A long, exposed helix poses a difficult problem in recognition. It offers no deep pocket, and its nonpolar side chains lie among lysines, arginines and glutamates, so a partner must bury the greasy groups while leaving the charges paired or solvated. Such a helix forms most of the site on baculoviral IAP repeat containing 5b from Osteoglossocephalai, approached here by a helical minibinder of 94 residues. All structures and changes in binding described here come from computation, not measurement.

Target sequence: MASIEVLTERFSTHEKMYCQDLREQSFADWPFREECNCTPEKMAKAGFVHCPSQNEPDVACCFFCLIELEGWEPDDDPWTEHAKRSPNCGFLSMKKIFNELTVSEFFILEKERLKVFIRKVCHKKMAQLRDDMNHVLEGLKSQLETL

Starting binder: MFEEFEEELEEEVEDFLDEYFKFFDKLMDEARKEFKEIISSSGKSYDKGYEMFRKIRRIILSYLEDFEEQLDKIIENFLKSSEFQELLEEIKKK

Computed backbone of the complex, before any changes:
């Protein structure tokens, strides 16, 4: 699960990932290349950037909504999986390719991309708090069992 | 037991987000107007338009640091509140 620092880095660097060719280039080390639906080309068409870690070579992140998906199977359709997991993603709603966007349309998309990022940071901090509160409760329950 | 406090904190955070996004929308609308003026006055000067967009992005990212700091303060104030501390003490006694 990506930290806030990783999400911030992705948001800052993924501005150029409106370009599908650059997204596809990120999948150079992607494990599913042949005899599958989730090829680098289809992953890129669906808005994903390859975001591998040492233990997770199949992590992909949408450049726009920052959803992180892993555990890919060869028969997965990237667009369908993206739409299922992030149905409100602004990239999935785009009716034009990047080169066809006006300056005003691009600015509107960048505004939405930033708002999505800010909400994700907020959700992450609230989830962290919830985890911290649950750990305190579990610790207190353990103390009560000892008594 | 924490559910009531979580709901209160979530409401405060949502109120903060609403105010932040109102401020953010206003800032972005002003920046968009400046961006259009630059494009109009210099014709199709792609370099000047992109330079303005990069400046706007830097401003937005600087407000992200302020947003995170204010959100952290809201959470910290909640954790330090007498109501939450009293709840923790009640749980310890059980």
């Amino acid at each position: 699960m990506a930290s806030i620092e990783v999400l911030t880095e992705r948001f800052s660097t993924h501005e150029k990932m409106y370009c599908q060719d650059l997204r596809e280039q990120s999948f150079a080390d992607w494990p599913f290349r042949e005899e599958c639906n989730c090829t680098p080309e289809k992953m890129a068409k669906a808005g994903f950037v390859h975001c591998p870690s040492q233990n997770e070579p199949d992590v992909a992140c949408c450049f726009f909504c920052l959803i992180e998906l892993e555990g890919w199977e060869p028969d997965d359709d990237p667009w369908t999986e993206h739409a299922k997991r992030s149905p409100n993603c602004g990239f999935l709603s785009m009716k034009k390719i990047f080169n066809e966007l006006t300056v005003s349309e691009f600015f509107i998309l960048e505004k939405e991309r930033l708002k999505v990022f800010i909400r994700k940071v907020c959700h992450k901090k609230m989830a962290q708090l919830r985890d911290d509160m649950n750990h305190v409760l579990e610790g207190l329950k353990s103390q009560l069992e000892t008594l | 037991m924490f559910e009531e406090f979580e709901e209160e904190l979530e409401e405060e955070v949502e109120d903060f987000l609403d105010e932040y996004f109102k401020f953010f929308d206003k800032l972005m609308d002003e920046a968009r107007k400046e961006f259009k003026e630059i494009i109009s006055s210099s014709g199709k000067s792609y370099d000047k338009g992109y330079e303005m967009f990069r400046k706007i992005r830097r401003i937005i990212l600087s407000y992200l640091e302020d947003f995170e700091e204010q959100l952290d303060k809201i959470i910290e104030n909640f954790l330090k509140s007498s109501e939450f501390q009293e709840l923790l003490e009640e749980i310890k006694k059980k």

Each candidate adds replacements to the working design, the best binder so far, and is compared with it. Replacements are always in the binder.

## Candidate 1

E6L, F35Y and L79M are predicted to tighten the binder's hold on the target. In helix 1, E6 lies against target R130; leucine keeps that contact and also reaches M133, plausibly a better match for a nonpolar side chain. Y35 in helix 2 meets target V103 as phenylalanine does, while M79 in helix 3 gives up target L129. No replacement can be credited alone, and all are carried forward.

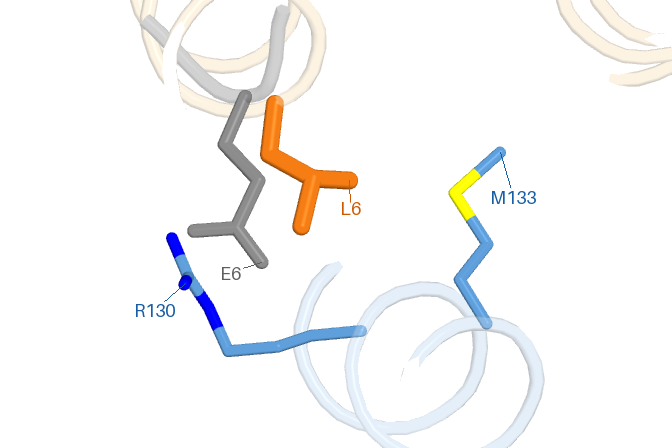
E6L beside target R130 and M133, with the old side chain gray, the new one orange and target residues blue. The close-ups each come from a single predicted structure, whose polar contacts are dashed; the text goes by what most predictions agree on, which may be fewer bonds.

## Candidate 2

The variant with Y20F, M28F and I91V is classed as preserving predicted affinity. Position 20 in helix 1 touches target I118 with or without its hydroxyl. At loop position 28, phenylalanine keeps target K111 and exchanges F107 for L114. The shorter V91 in helix 4 retains target L140 but loses L144. These changes may be individually minor or may cancel. The working design stays.

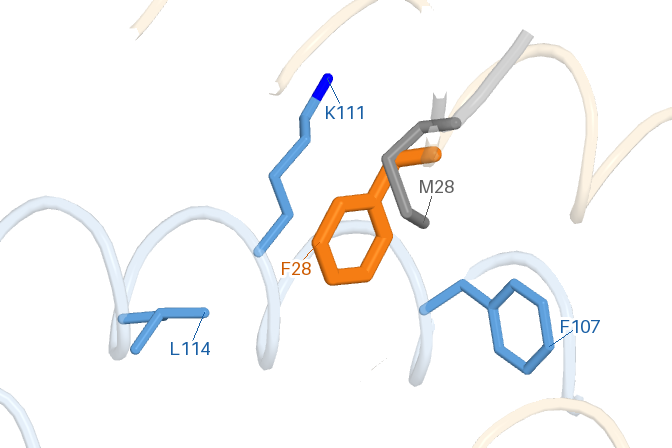
M28F with target F107, K111 and L114.

## Candidate 3

For F21Q, L61F and L64M, the computed effect on binding is strongly negative, and no reliable pose emerges. In the working design, F21 of helix 1 covers target I118 and lies against K115 and R119, whose long aliphatic stems suit a ring. In helix 3, L61 meets target L114 and F117, and L64 meets I118 and V121. A polar amide at 21 is a plausible cause, but the reshaped helix 3 could also contribute. None is kept.

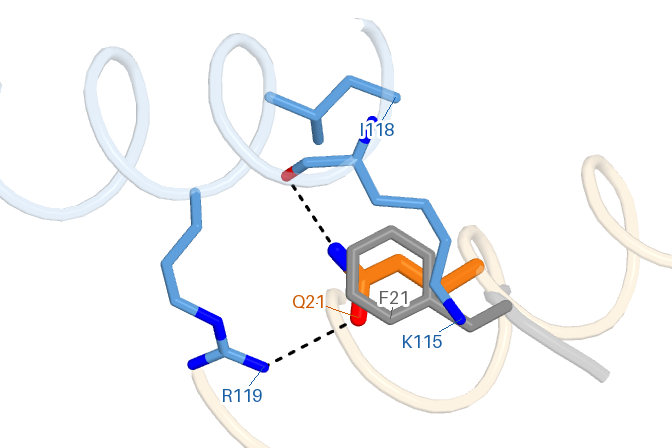
F21Q with target K115, I118 and R119.

## Candidate 4

Modelling suggests that E3D, F21N, Y35F and F78Y severely hinder recognition, again leaving the pose uncertain. Beforehand, E3 in helix 1 pairs with target R130, Y35 touches V103, and F78 in helix 3 rests on M133. Like the previous candidate, this one trades the F21 ring for an amide, which strengthens the inference that target I118 needs nonpolar cover there, without isolating it. The set is dropped.

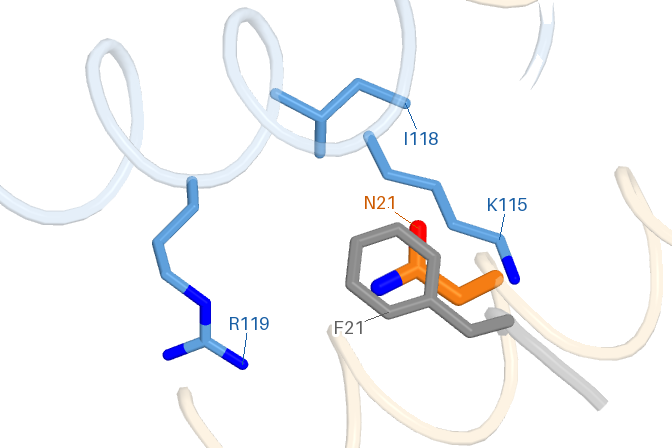
F21N with target K115, I118 and R119.

## Candidate 5

With L64Y, I75L and F78T, all in helix 3, the predicted interaction benefits. Y64 keeps target I118 but leaves V121. L75 holds target L129 and exchanges M133 for K125, while the small T78 touches L129 as well as M133. Elsewhere, binder E68 gains a salt bridge to target K125, though contacts with V103 are lost. The gain may reflect a better seating of the whole helix. This becomes the working design.

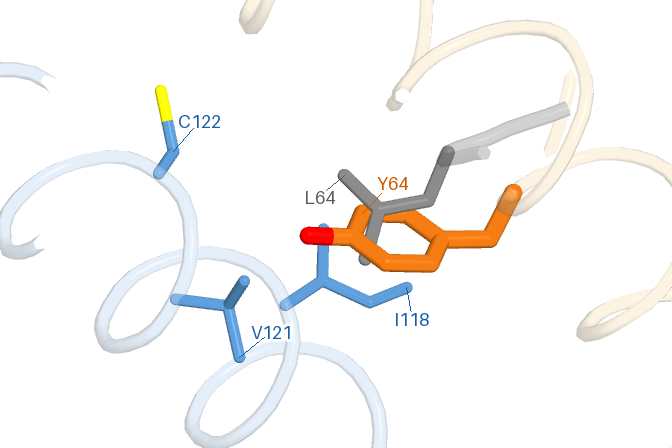
L64Y with target I118, V121 and C122.

## Candidate 6

The variant carrying L17I, F24L, M28F and L88Q is expected to bind better. In helix 1, position 17 moves from target R119 to C122, and L24 retains only L114, releasing K111 and K115. F28 adds target E110 to the F107 and K111 that methionine touches. In helix 4, Q88 keeps just target L140, while binder F84 gains L137. M28F also appears in the neutral candidate 2, so the ring is no sure explanation. All four are adopted.

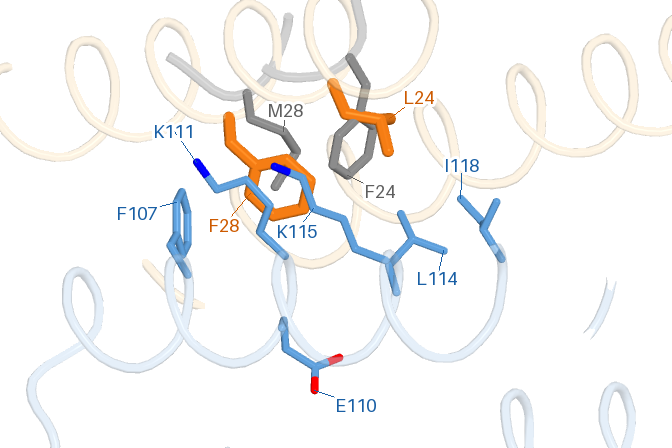
M28F and F24L with target F107, E110, K111, L114, K115 and I118.

## Candidate 7

F5Q and R57K leave the modelled hold far looser. F5 in helix 1 rests on target M133, whereas glutamine finds no lasting partner. In helix 3, K57 preserves the salt bridge to target E15 but lacks arginine's packing against it. Binder T78 also loses target M133, and F84 loses L137, suggesting that the nonpolar cluster around M133 loosens. The working design is unchanged.

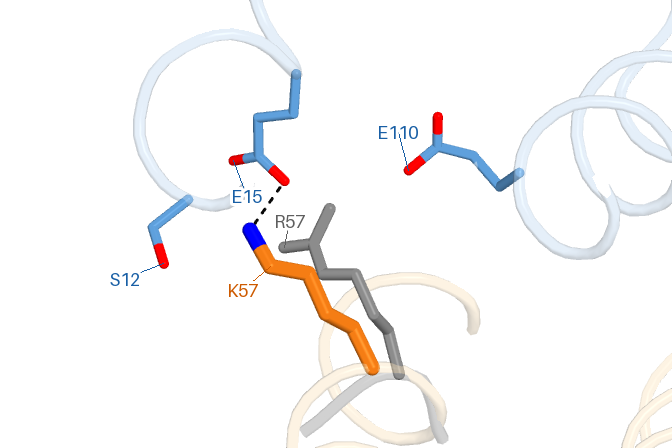
R57K with target S12, E15 and E110.

## Candidate 8

The D25S, F53I and L71M variant is classed as lowering predicted affinity. D25 in helix 1 forms salt bridges with target K111 and K115; neutral serine only grazes K111. In helix 3, I53 keeps target F106 and F107 and swaps E110 for V103, while M71 scarcely reaches C122 and K125, both of which leucine contacts. Lost charge pairing and looser packing are each credible causes. None is retained.

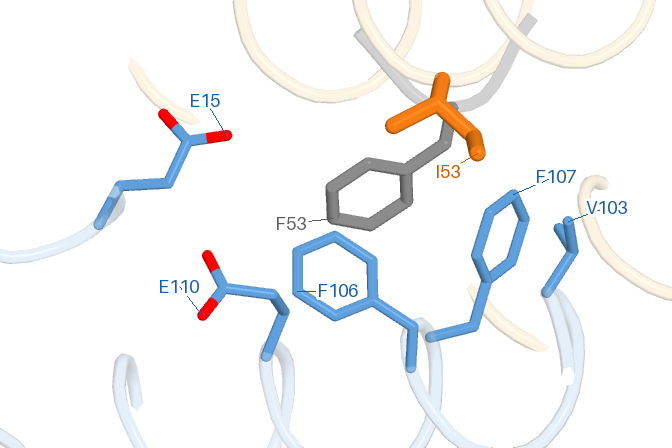
F53I with target E15, V103, F106, F107 and E110.

## Candidate 9

The computed effect of L24E, Y35F and Y64D on binding is negative. E24 only brushes target L114 and K115, and D64 stays by I118 but loses F117. F35 touches target V103 as before. Carboxylates are costly to strip of water, so placing them against this nonpolar stripe probably outweighs any attraction to nearby lysines. The working design stands.

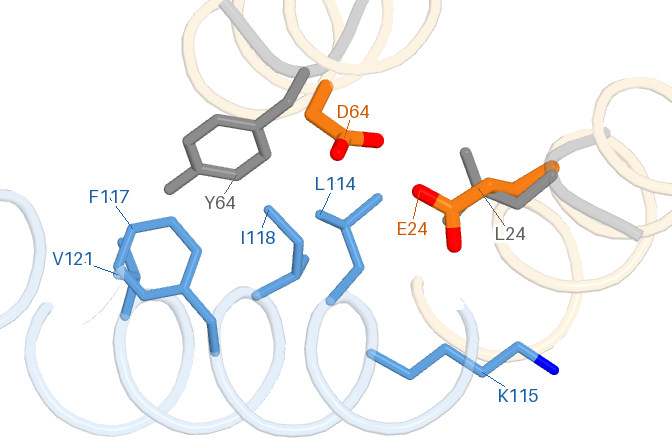
Y64D and L24E with target L114, K115, F117, I118 and V121.

## Candidate 10

The model indicates that E14Q, L24V, L75F and F84I greatly hinder recognition. Q14 in helix 1 forfeits a salt bridge with target R119. V24 still meets target L114, and F75 adds M126 to K125 and L129. In helix 4, F84 spans target M133, V136 and L137, whereas isoleucine holds none of them steadily. That uncovered patch is a likely contributor, and the set is discarded.

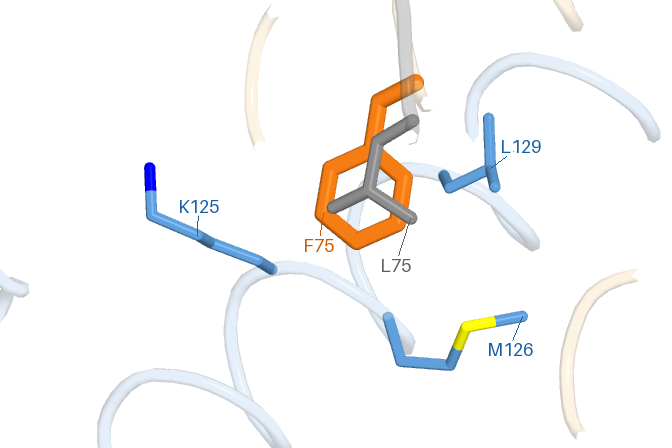
L75F with target K125, M126 and L129.

## Candidate 11

With E3Y, Y50F and F84M, the predicted interaction suffers badly. Position 3 has no stable target contact before or after, and position 50 in helix 3 keeps target F106. M84 reaches target M133 and V136 but misses L137, and binder T78 loses L129 and M133. Together with candidate 10, this suggests that a broad, rigid ring at 84 is hard to replace. Nothing is carried forward.

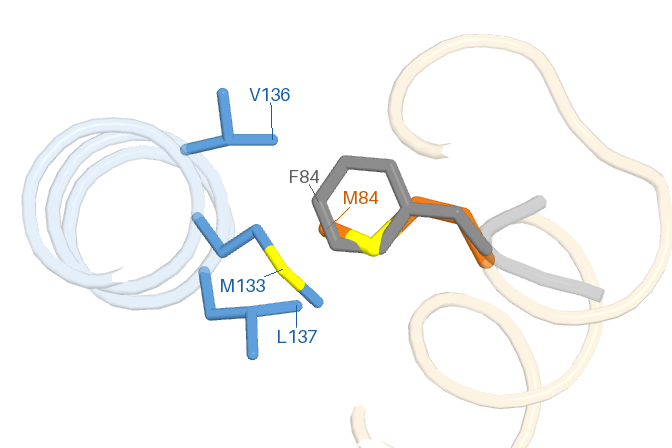
F84M with target M133, V136 and L137.

## Candidate 12

The F2L and F67L variant is expected to bind less well. F2, at the start of helix 1, spans target M133, N134 and L137; leucine reaches only L137. In helix 3, L67 makes only glancing contact with target I118 and C122, where F67 packs. Both replacements remain hydrophobic, so reach and shape seem to be what is missing. Both phenylalanines stay.

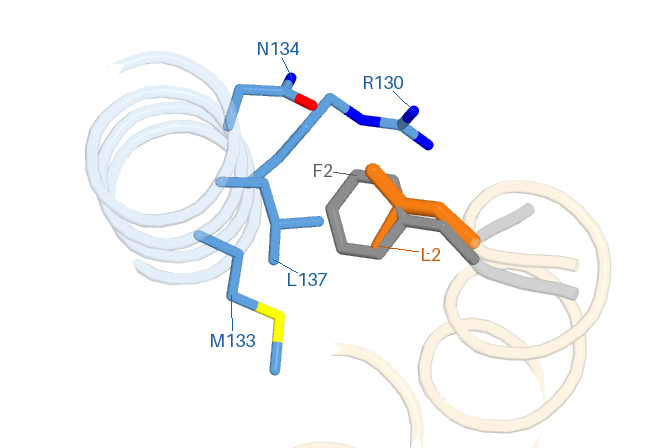
F2L with target R130, M133, N134 and L137.

## Candidate 13

E14Q and F28D leave the predicted hold tighter. Local contacts do not explain this: Q14 surrenders the salt bridge to target R119, and D28 abandons F107, E110 and K111. Binder D18 and D25 also lose salt bridges, to target R119 and K111 respectively.

The gains lie elsewhere. Binder I38 now meets target F107, and binder S42 and K44 form backbone-to-backbone hydrogen bonds with target S104 and V103. Removing the ring may let helix 2 and the following loop settle onto the target. Both replacements enter the working design, so E14Q alone is an unlikely explanation for candidate 10.

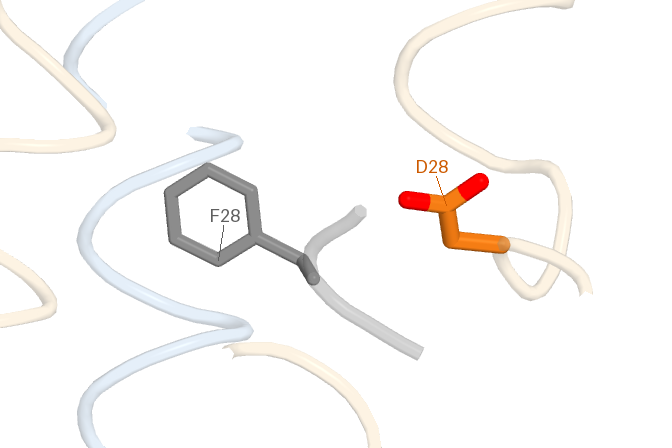
F28D with the old binder laid onto the new pose, where no target residue is near enough to be drawn.

## Candidate 14

The variant with F2L, Y20I and I91V is classed as lowering computed affinity. L2 loses target N134, I20 keeps I118, and V91 retains K141 but releases L137 and L140. The pose shifts, undoing the I38 contact and the backbone hydrogen bonds of binder S42 and K44. New helix 1 contacts with target C122 and M126 apparently fail to compensate. The working design is kept.

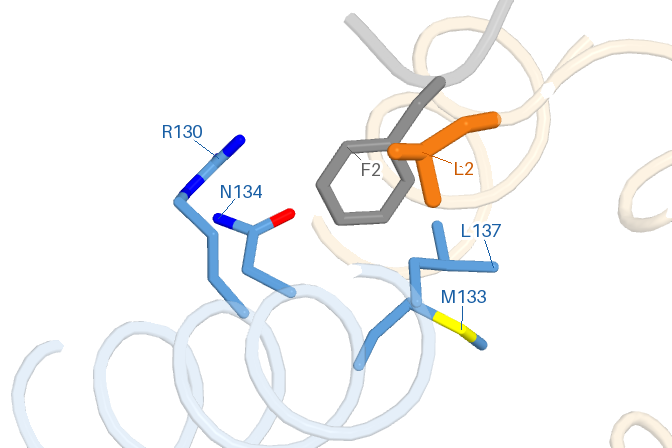
F2L with target R130, M133, N134 and L137.

## Candidate 15

For L61M, L75Y and K92I, the computed outcome is negative for binding. M61 keeps target S12 but loses F11, and I92 in helix 4 leaves L140 and only skims L144. Y75 retains target K125 and L129 and adds a hydrogen bond to D132, while binder E68 loses its salt bridge to K125. An exposed hydrogen bond competes with water and may not repay those losses. None is adopted.

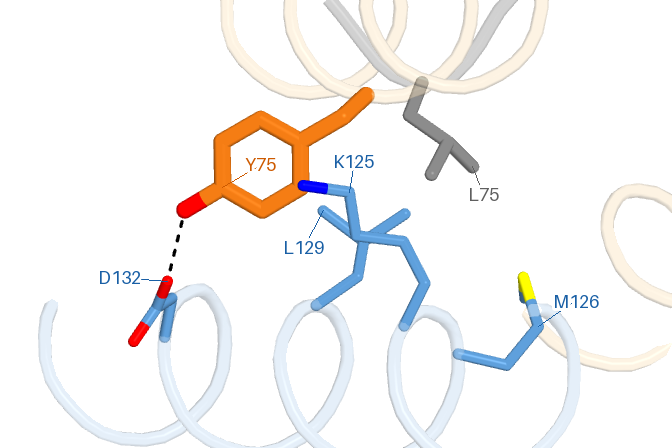
L75Y with target K125, M126, L129 and D132.

## What the target asks of a binder

The best design overall is candidate 13, which also inherits from candidates 1, 5 and 6. It is predicted to bind far better than the start, with a confidently modelled interface.

Final binder: MFEEFLEELEEEVQDFIDEYFKFLDKLDDEARKEYKEIISSSGKSYDKGYEMFRKIRRIILSYYEDFEEQLDKILENTMKSSEFQELQEEIKKK

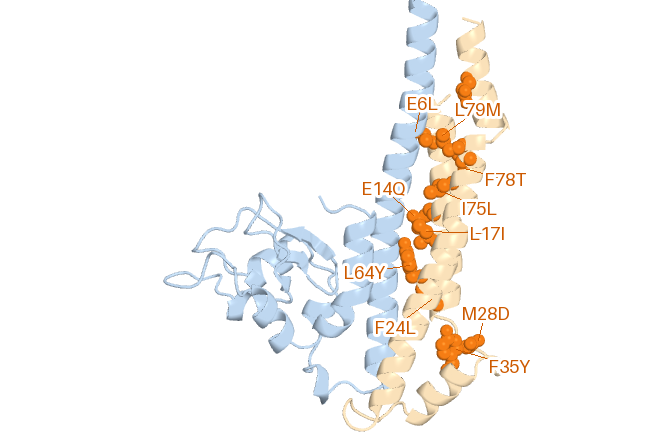
The whole final complex, with the target pale blue, the binder pale orange and side chains that differ from the start as orange spheres.

Because replacements come in groups, preferences at single positions remain inferences. The predictions favor nonpolar cover along the target's long helix, with aromatic rings at key points: binder F2, F5 and F84 around target M133 and L137, F21 and F67 around I118, and F53 against F106. Binder L24 and Y64 suit target L114 and F117, while leucines at 71 and 75 suit the stretch from C122 to L129.

At the margins, the favored design pairs binder D25 with target K115, and E68 and D72 with K125, and sets R57 against E15. Its loop at 42 to 44 bonds to the backbone of target V103 and S104, and position 28 needs no contact of its own.

The predictions disfavor amides at binder positions 5 and 21, carboxylates at 24 and 64, and aliphatic substitutes for the key rings. Bulkier rings at 75 add contacts, but appear only in candidates predicted to bind worse.